Interviewer: The target is an OmpA-like domain-containing protein from Burkholderiales.

Target sequence: MIVVEGHADRLGSTAYNQTLSLQRADAVKAYLVTSGGFDPAKVTTAGKGETAPTTKPEDCQASLHQAALRLCLQPDRRVDVEVNGTR

Starting binder sequence: SQHLEYKLRLPQNVPKDPTPAEKAAAEAAAREAAKAIIREYNKVILPLLEKLENGEIDEDEEGERTITLPGGNKIETSYRITN

Structure prediction before any mutation:
């Protein structure tokens, strides 16, 4: 089972970030299916919006210059692919 | 039960309101990341899953590595096998 989770940083509206994060996950799935030959029934996508950040609020404060803030938040702009197996 | 959790973290570096050139570059970077994921799956993840299914993993284990793509983007990987 493969799970593809899209994520966004906290800049922008929650609705925008939810849509963007799902689009990111779906784009990665499309490549895996088309180029990798993965069974689409075994690849699940989800959009997490900005709800699962990896950066800390105290490290990426709103007082930073716009460019510095965007760079600080870069790790939150990501797609996580998880492969799970059980015996 | 034994459990394998294998994670790959792909950065998303597309700028806000990208130009057509930035969109094309982002698409090329995404294709390179996908190739790297497919390669990692076939060369590392699948063999590990087969060992798990065959009962060939005796101890808990974990690991981390970084895959560097031709454009300098990095995919962070990590895995954990637990009982």
């Amino acid at each position: 089972m493969i799970v593809v989770e899209g994520h966004a940083d906290r800049l922008g509206s929650t609705a925008y970030n939810q849509t963007l994060s799902l689009q990111r996950a779906d784009a990665v799935k499309a490549y895996l299916v088309t180029s990798g030959g993965f069974d689409p029934a075994k690849v699940t996508t989800a959009g997490k919006g900005e709800t699962a950040p990896t950066t800390k609020p105290e490290d990426c404060q709103a007082s930073l210059h716009q460019a510095a803030l965007r760079l600080c938040l870069q790790p939150d702009r990501r797609v996580d692919v998880e492969v799970n197996g059980t015996r | 039960s034994q459990h394998l959790e294998y994670k790959l973290r792909l950065p998303q570096n597309v700028p806000k309101d990208p130009t057509p050139a930035e969109k094309a570059a982002a698409e090329a970077a995404a294709r390179e990341a996908a190739k790297a994921i497919i390669r990692e799956y076939n060369k590392v993840i699948l063999p590990l899953l087969e060992k798990l299914e065959n009962g060939e993993i005796d101890e808990d284990e974990e690991g981390e590595r970084t895959i560097t793509l031709p454009g300098g983007n990095k995919i962070e990987t990590s895995y954990r096998i637990t009982n």

Designer: All structures and binding effects here are computer predictions rather than measurements.

Interviewer: The first trial makes the binder substitutions Y6F and Y41F. What happens?

Designer: The modelled interaction gets much weaker. Each removes a hydroxyl. F6, on the binder's first strand, keeps its backbone hydrogen bond to target V83 and adds side-chain contact. On the first helix, F41 still meets target F38 but loses V83, as does binder I45. Disturbed helix packing may be the cost, and the starting design remains the template.

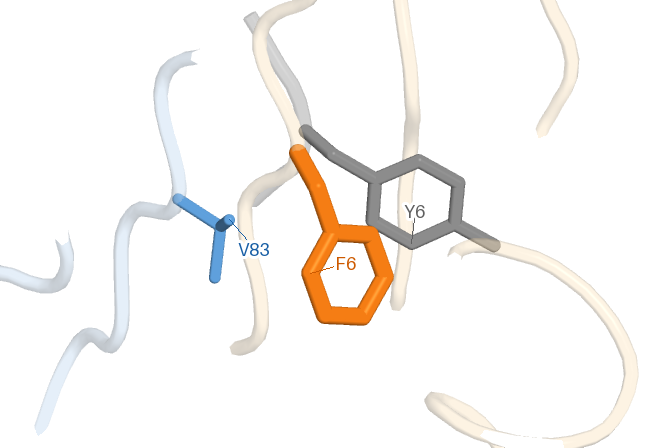
Y6F beside target V83, with the old side chain gray, the new one orange and target residues blue. The close-ups each come from a single predicted structure, whose polar contacts are dashed; a bond that most other predictions lack is treated as absent in the text.

Interviewer: What about L10N with E27N?

Designer: The calculation strongly disfavors them. Strand residue N10 keeps the backbone bond to target V79 but loses leucine's packing against it, plausibly because a polar amide suits that greasy spot poorly. Binder position 27 only grazed target Y31 and now has no lasting contact.

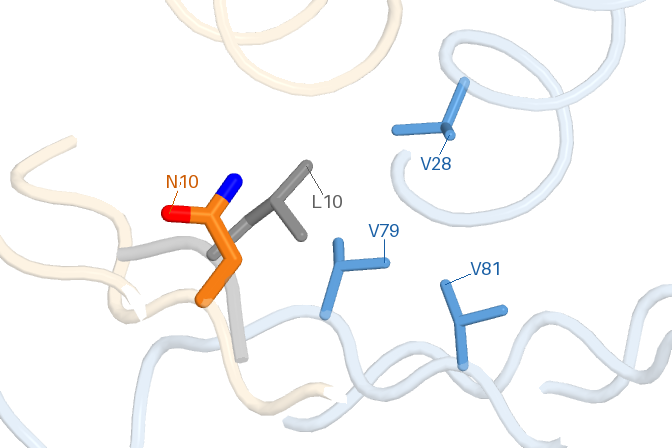
L10N with target V28, V79 and V81.

Interviewer: And Y6V with L49W?

Designer: That pair comes out far behind in the prediction. V6 preserves the backbone bond to target V83. On the helix, W49 presses on target G85, which leucine only brushed, while binder L52 loses target G85 and T86. The bulky ring may displace the helix end, though losing the tyrosine could also matter.

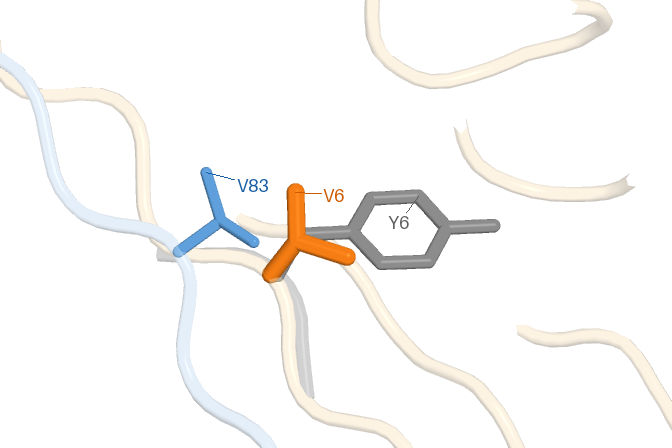
Y6V next to target V83.

Interviewer: How do E5I and Y41N fare?

Designer: They are predicted to be very harmful. I5 still rests against target E82, without glutamate's like charge, which ought to help. But N41 reaches only target F38, letting go of V83 just as phenylalanine did. That makes position 41 the likelier culprit.

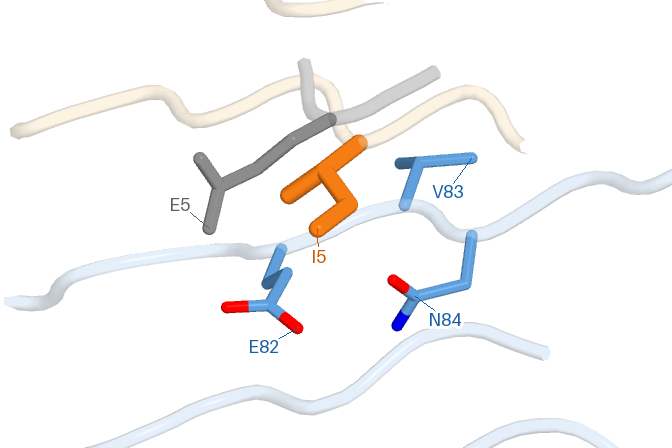
E5I with target E82, V83 and N84.

Interviewer: What do Q12M and A30I do?

Designer: They come out ahead in the prediction, and this design becomes the template. In the loop after the strand, M12 keeps glutamine's packing on target R24, R77, R78 and V79 and its backbone bond to R77, though a hydrogen bond to Q74 goes. On the helix, alanine touched only target Y31, whereas I30 also reaches A27 and V28. Extra nonpolar burial is a reasonable explanation, but neither substitution can take the credit alone.

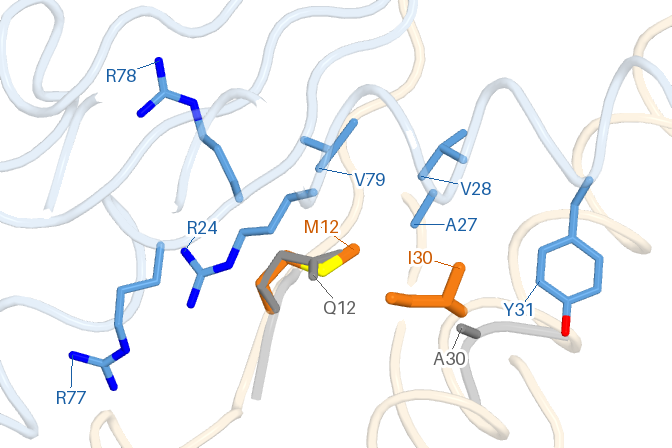
Q12M and A30I among target R24, A27, V28, Y31, R77, R78 and V79.

Interviewer: On that template, what comes of R9K and L10A?

Designer: The modelled interaction weakens, so neither is kept. K9 escapes the like charge of target R78 and touches D80, but arginine's salt bridge to D80 is gone. A10 retains the backbone bond to target V79 without packing on it. Either loss could be responsible.

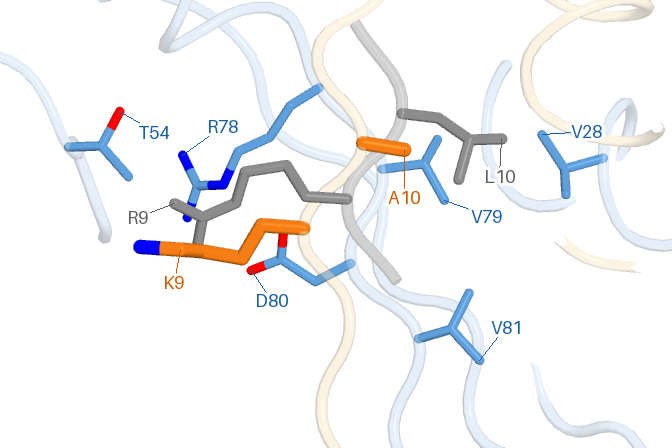
R9K and L10A with target V28, R78, V79, D80 and V81.

Interviewer: Suppose L4F is paired with L49F.

Designer: The prediction puts that far behind the template. Both rings settle against target G85, and F4 keeps its backbone bond there. Meanwhile binder L52 loses G85, and binder Y41 loses target V83. As with tryptophan at 49, added bulk seems to unseat the helix.

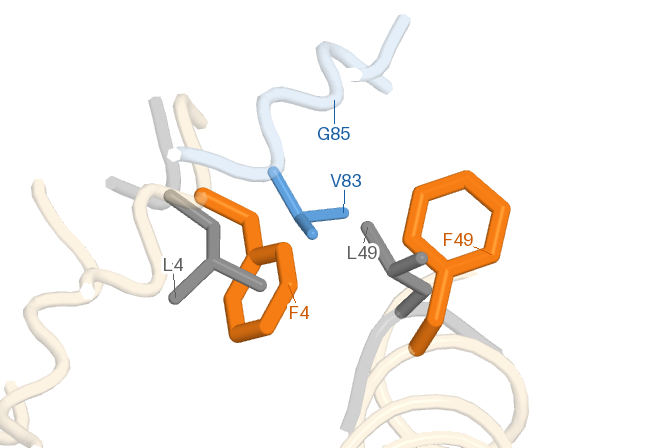
L4F and L49F near target V83 and G85.

Interviewer: What about L4V with K16M?

Designer: These are disfavored by the calculation. V4 holds the same backbone bond to target G85. In the binder's loop, K16 made a salt bridge with target D9 and a hydrogen bond to the backbone of L11. Methionine lies against target L11, G12 and Y16 but replaces neither bond, which may explain the setback.

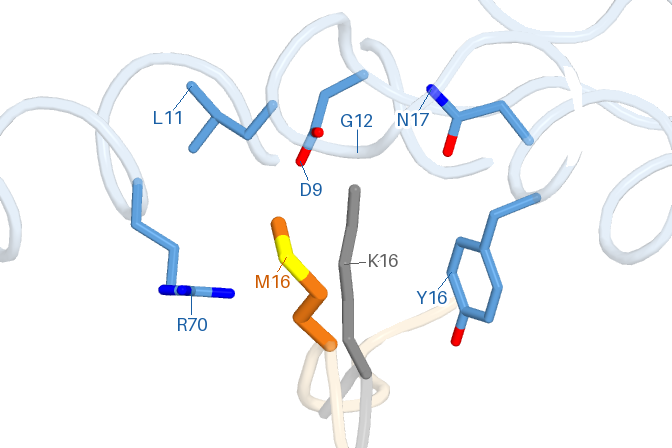
K16M with target D9, L11, G12, Y16 and N17.

Interviewer: And I38H together with G55E?

Designer: They are predicted to be harmful. Helix residue I38 sat against target S35 and G36. Histidine hydrogen bonds to the G36 backbone and touches F38 but gives up S35, so a polar ring may fit less well here. Binder loop position 55 only skims target R87, before and after.

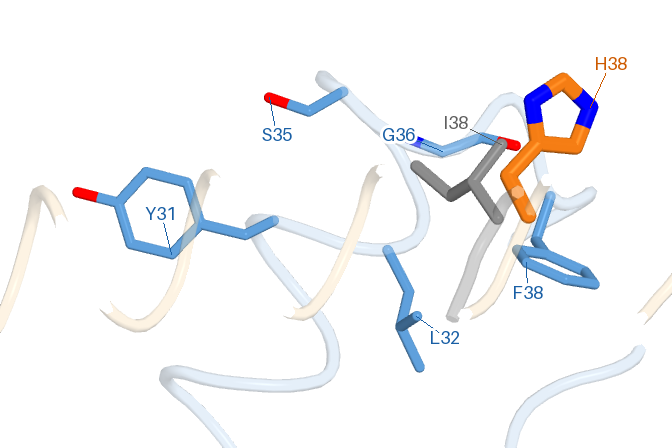
I38H among target Y31, L32, S35, G36 and F38.

Interviewer: How does the binder respond to E5Q and I37V?

Designer: The modelled interaction gets stronger, and both substitutions join the template. Q5 replaces a like-charge encounter with target E82 with a hydrogen bond. The smaller V37 still meets target L32, and binder L10 gains target V28 and V81. Relief of repulsion is an appealing reason, though the valine may contribute.

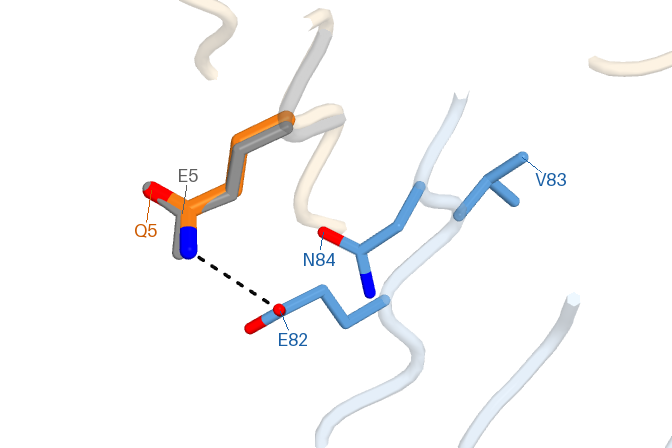
E5Q beside target E82, V83 and N84.

Interviewer: What follows from L8M and P15D?

Designer: They are predicted to be harmless, with no gain, so the template stays. On the strand, M8 reproduces leucine's backbone bond and packing with target V81. Loop residue P15 hardly met target R24, while D15 forms a salt bridge with R70, perhaps too exposed to count for much.

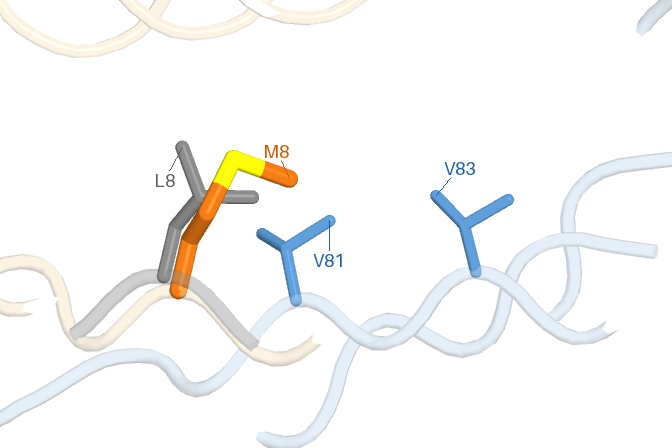
L8M with target V81 and V83.

Interviewer: And if P15D comes with G71S?

Designer: The prediction comes out about level. D15 again pairs with target R70, also packing against it. Binder position 71, in a loop, makes no consistent target contact as either glycine or serine.

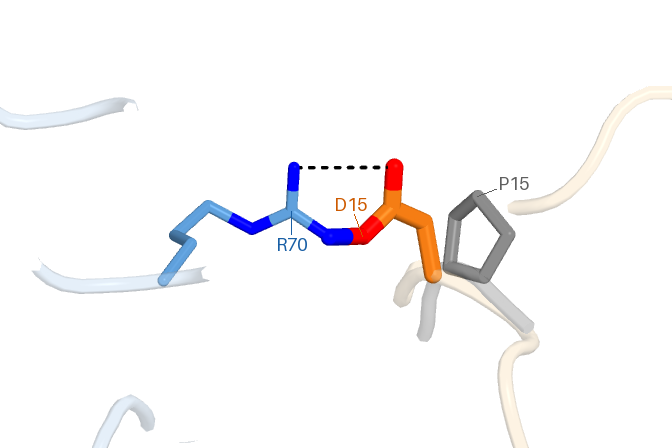
P15D and target R70.

Interviewer: What about H3R with P15L?

Designer: The calculation has no real preference. R3, early in the strand, leans on target T86 as histidine did. L15 makes a backbone hydrogen bond with target Y16, while binder N13 loses its packing on target Q74. Both substituted positions appear tolerant.

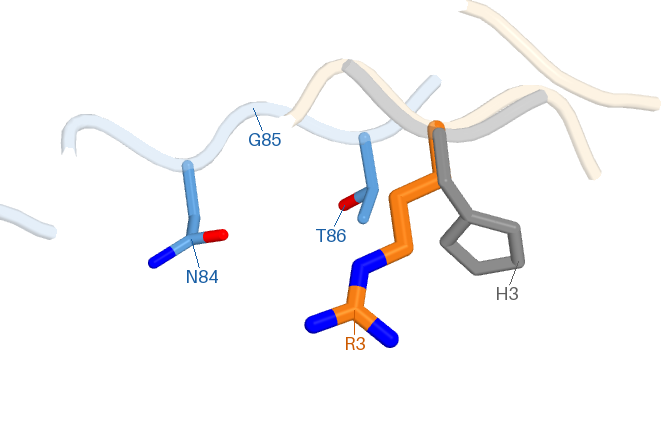
H3R alongside target N84, G85 and T86.

Interviewer: What is the result of L10Y and R31I?

Designer: The modelled interaction becomes far weaker. Y10 keeps its backbone bond but loses leucine's packing on target V28, V79 and V81. Binder I31, on the helix, still touches target Y31 without arginine's hydrogen bond, and binder Y41 loses target V83. Asparagine, alanine and tyrosine at 10 all forfeit packing on V79, suggesting a site that needs both leucine's size and its nonpolar character.

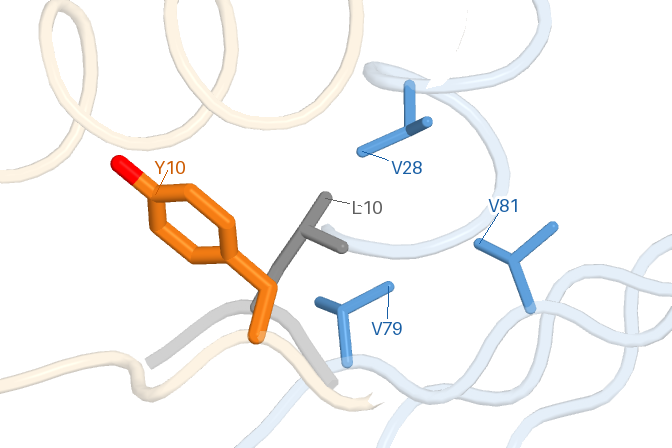
L10Y facing target V28, V79 and V81.

Interviewer: How about N13G with P15D?

Designer: Predicted binding is essentially unchanged. G13 trades asparagine's contacts with target Q74 for backbone hydrogen bonds to R24 and R77. D15 now forms a salt bridge with target R24, hydrogen bonds to D9 and Y16, and packs on A8, D9, L20 and R77. It also sits near the negative charge of D9, so gains and costs may cancel.

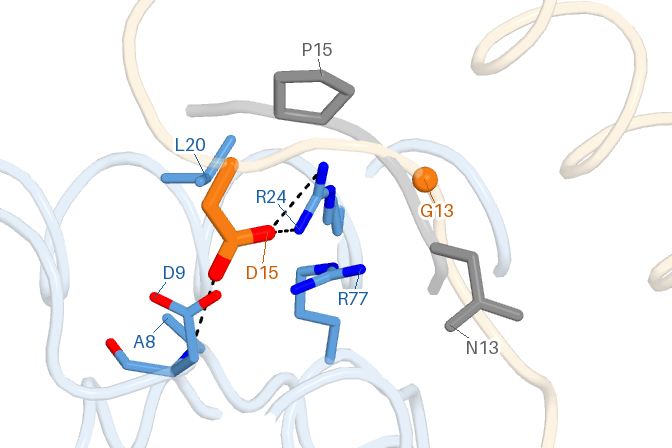
P15D and N13G with target A8, D9, L20, R24 and R77, the old binder laid onto the new pose.

Interviewer: And L8M with P18E?

Designer: That pair is neither favored nor disfavored by the calculation. M8 again matches leucine at target V81, so either flexible nonpolar chain seems adequate. In the loop, E18 just brushes target Y16, where proline had no stable contact.

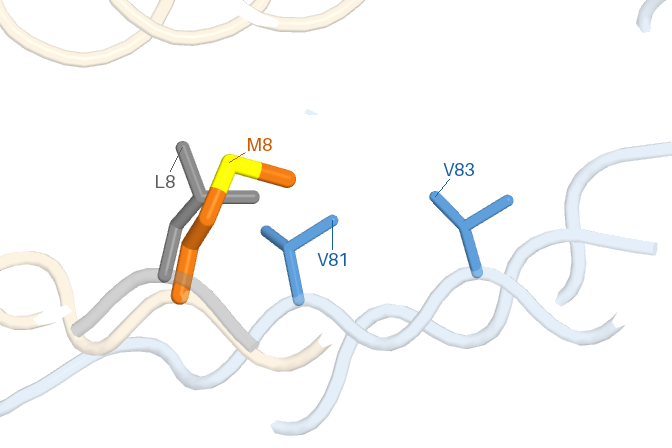
L8M against target V81 and V83.

Interviewer: What does P15D do alongside L46K?

Designer: The design ties with the template in the prediction. D15 makes its salt bridge with target R70, again without evident benefit. Binder helix position 46 stays clear of the target as leucine or lysine.

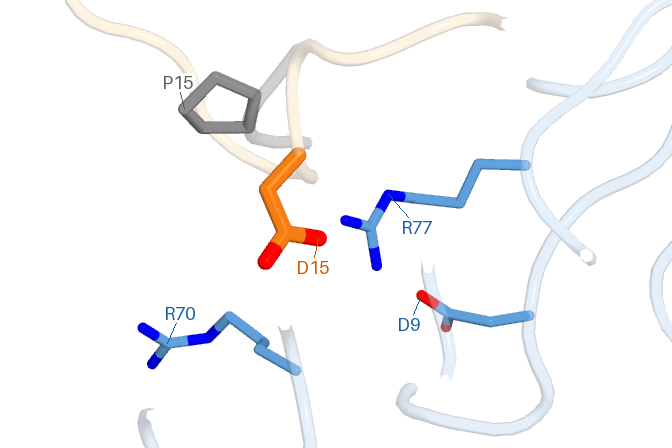
P15D near target D9, R70 and R77.

Interviewer: What about E53R and G55D?

Designer: They are predicted to make little difference, and are not carried forward. Both positions, around the end of the binder's helix, only grazed target R87. Now R53 makes a backbone hydrogen bond with it and D55 a salt bridge. Water probably competes well for such bonds at the interface's edge.

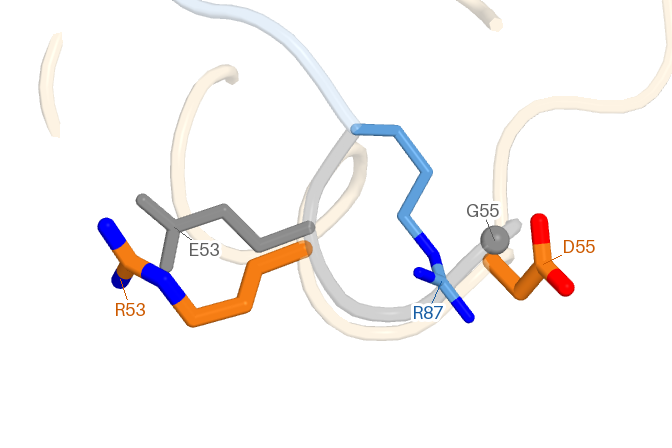
G55D and E53R with target R87.

Interviewer: And S1R with Y41K?

Designer: The calculation disfavors them heavily. R1, at the binder's tip, makes only glancing contact with target T86 and R87. K41 keeps target F38 but loses V83, and binder I38 comes away from target L32 and S35. Phenylalanine, asparagine and lysine at 41 all lose V83, which suggests that tyrosine helps seat the helix, although each came with another substitution.

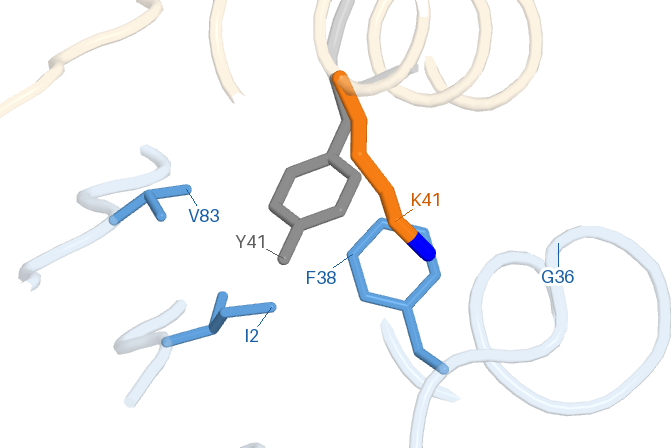
Y41K among target I2, G36, F38 and V83.

Interviewer: Which design stands best overall?

Designer: The template carrying E5Q, Q12M, A30I and I37V. It comes out ahead of the start in the prediction, and its interface is modelled with confidence.

Final binder sequence: SQHLQYKLRLPMNVPKDPTPAEKAAAEAAIREAAKAVIREYNKVILPLLEKLENGEIDEDEEGERTITLPGGNKIETSYRITN

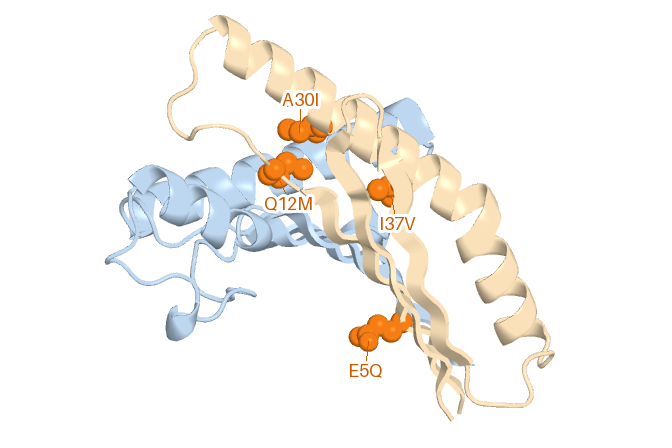
The final complex, with the target pale blue, the binder pale orange and side chains that differ from the start as orange spheres.

Interviewer: So what does this target want from a binder?

Designer: The predictions favor a strand whose backbone, at binder positions 2, 4, 6, 8 and 10, pairs with target R87, G85, V83, V81 and V79. Side chains appear to decide the rest: leucine at 10, leucine or methionine at 8, arginine at 9 for target D80, and neutral glutamine at 5 opposite target E82. Leucine at 4 and tyrosine at 6 are safest left alone.

In the binder's loop, they favor methionine at 12 and lysine at 16, the latter pairing with target D9. The binder's helix does best with aliphatic side chains at 30, 37 and 38 against the target helix from A27 to G36, and tyrosine at 41 spanning target F38 and V83.

Since the substitutions come in pairs, these assignments are inferences. The calculations argue against replacing binder L10 or Y41, and against aromatic bulk at 49 beside target G85. Extra salt bridges to target R70 or R87 bring no predicted gain.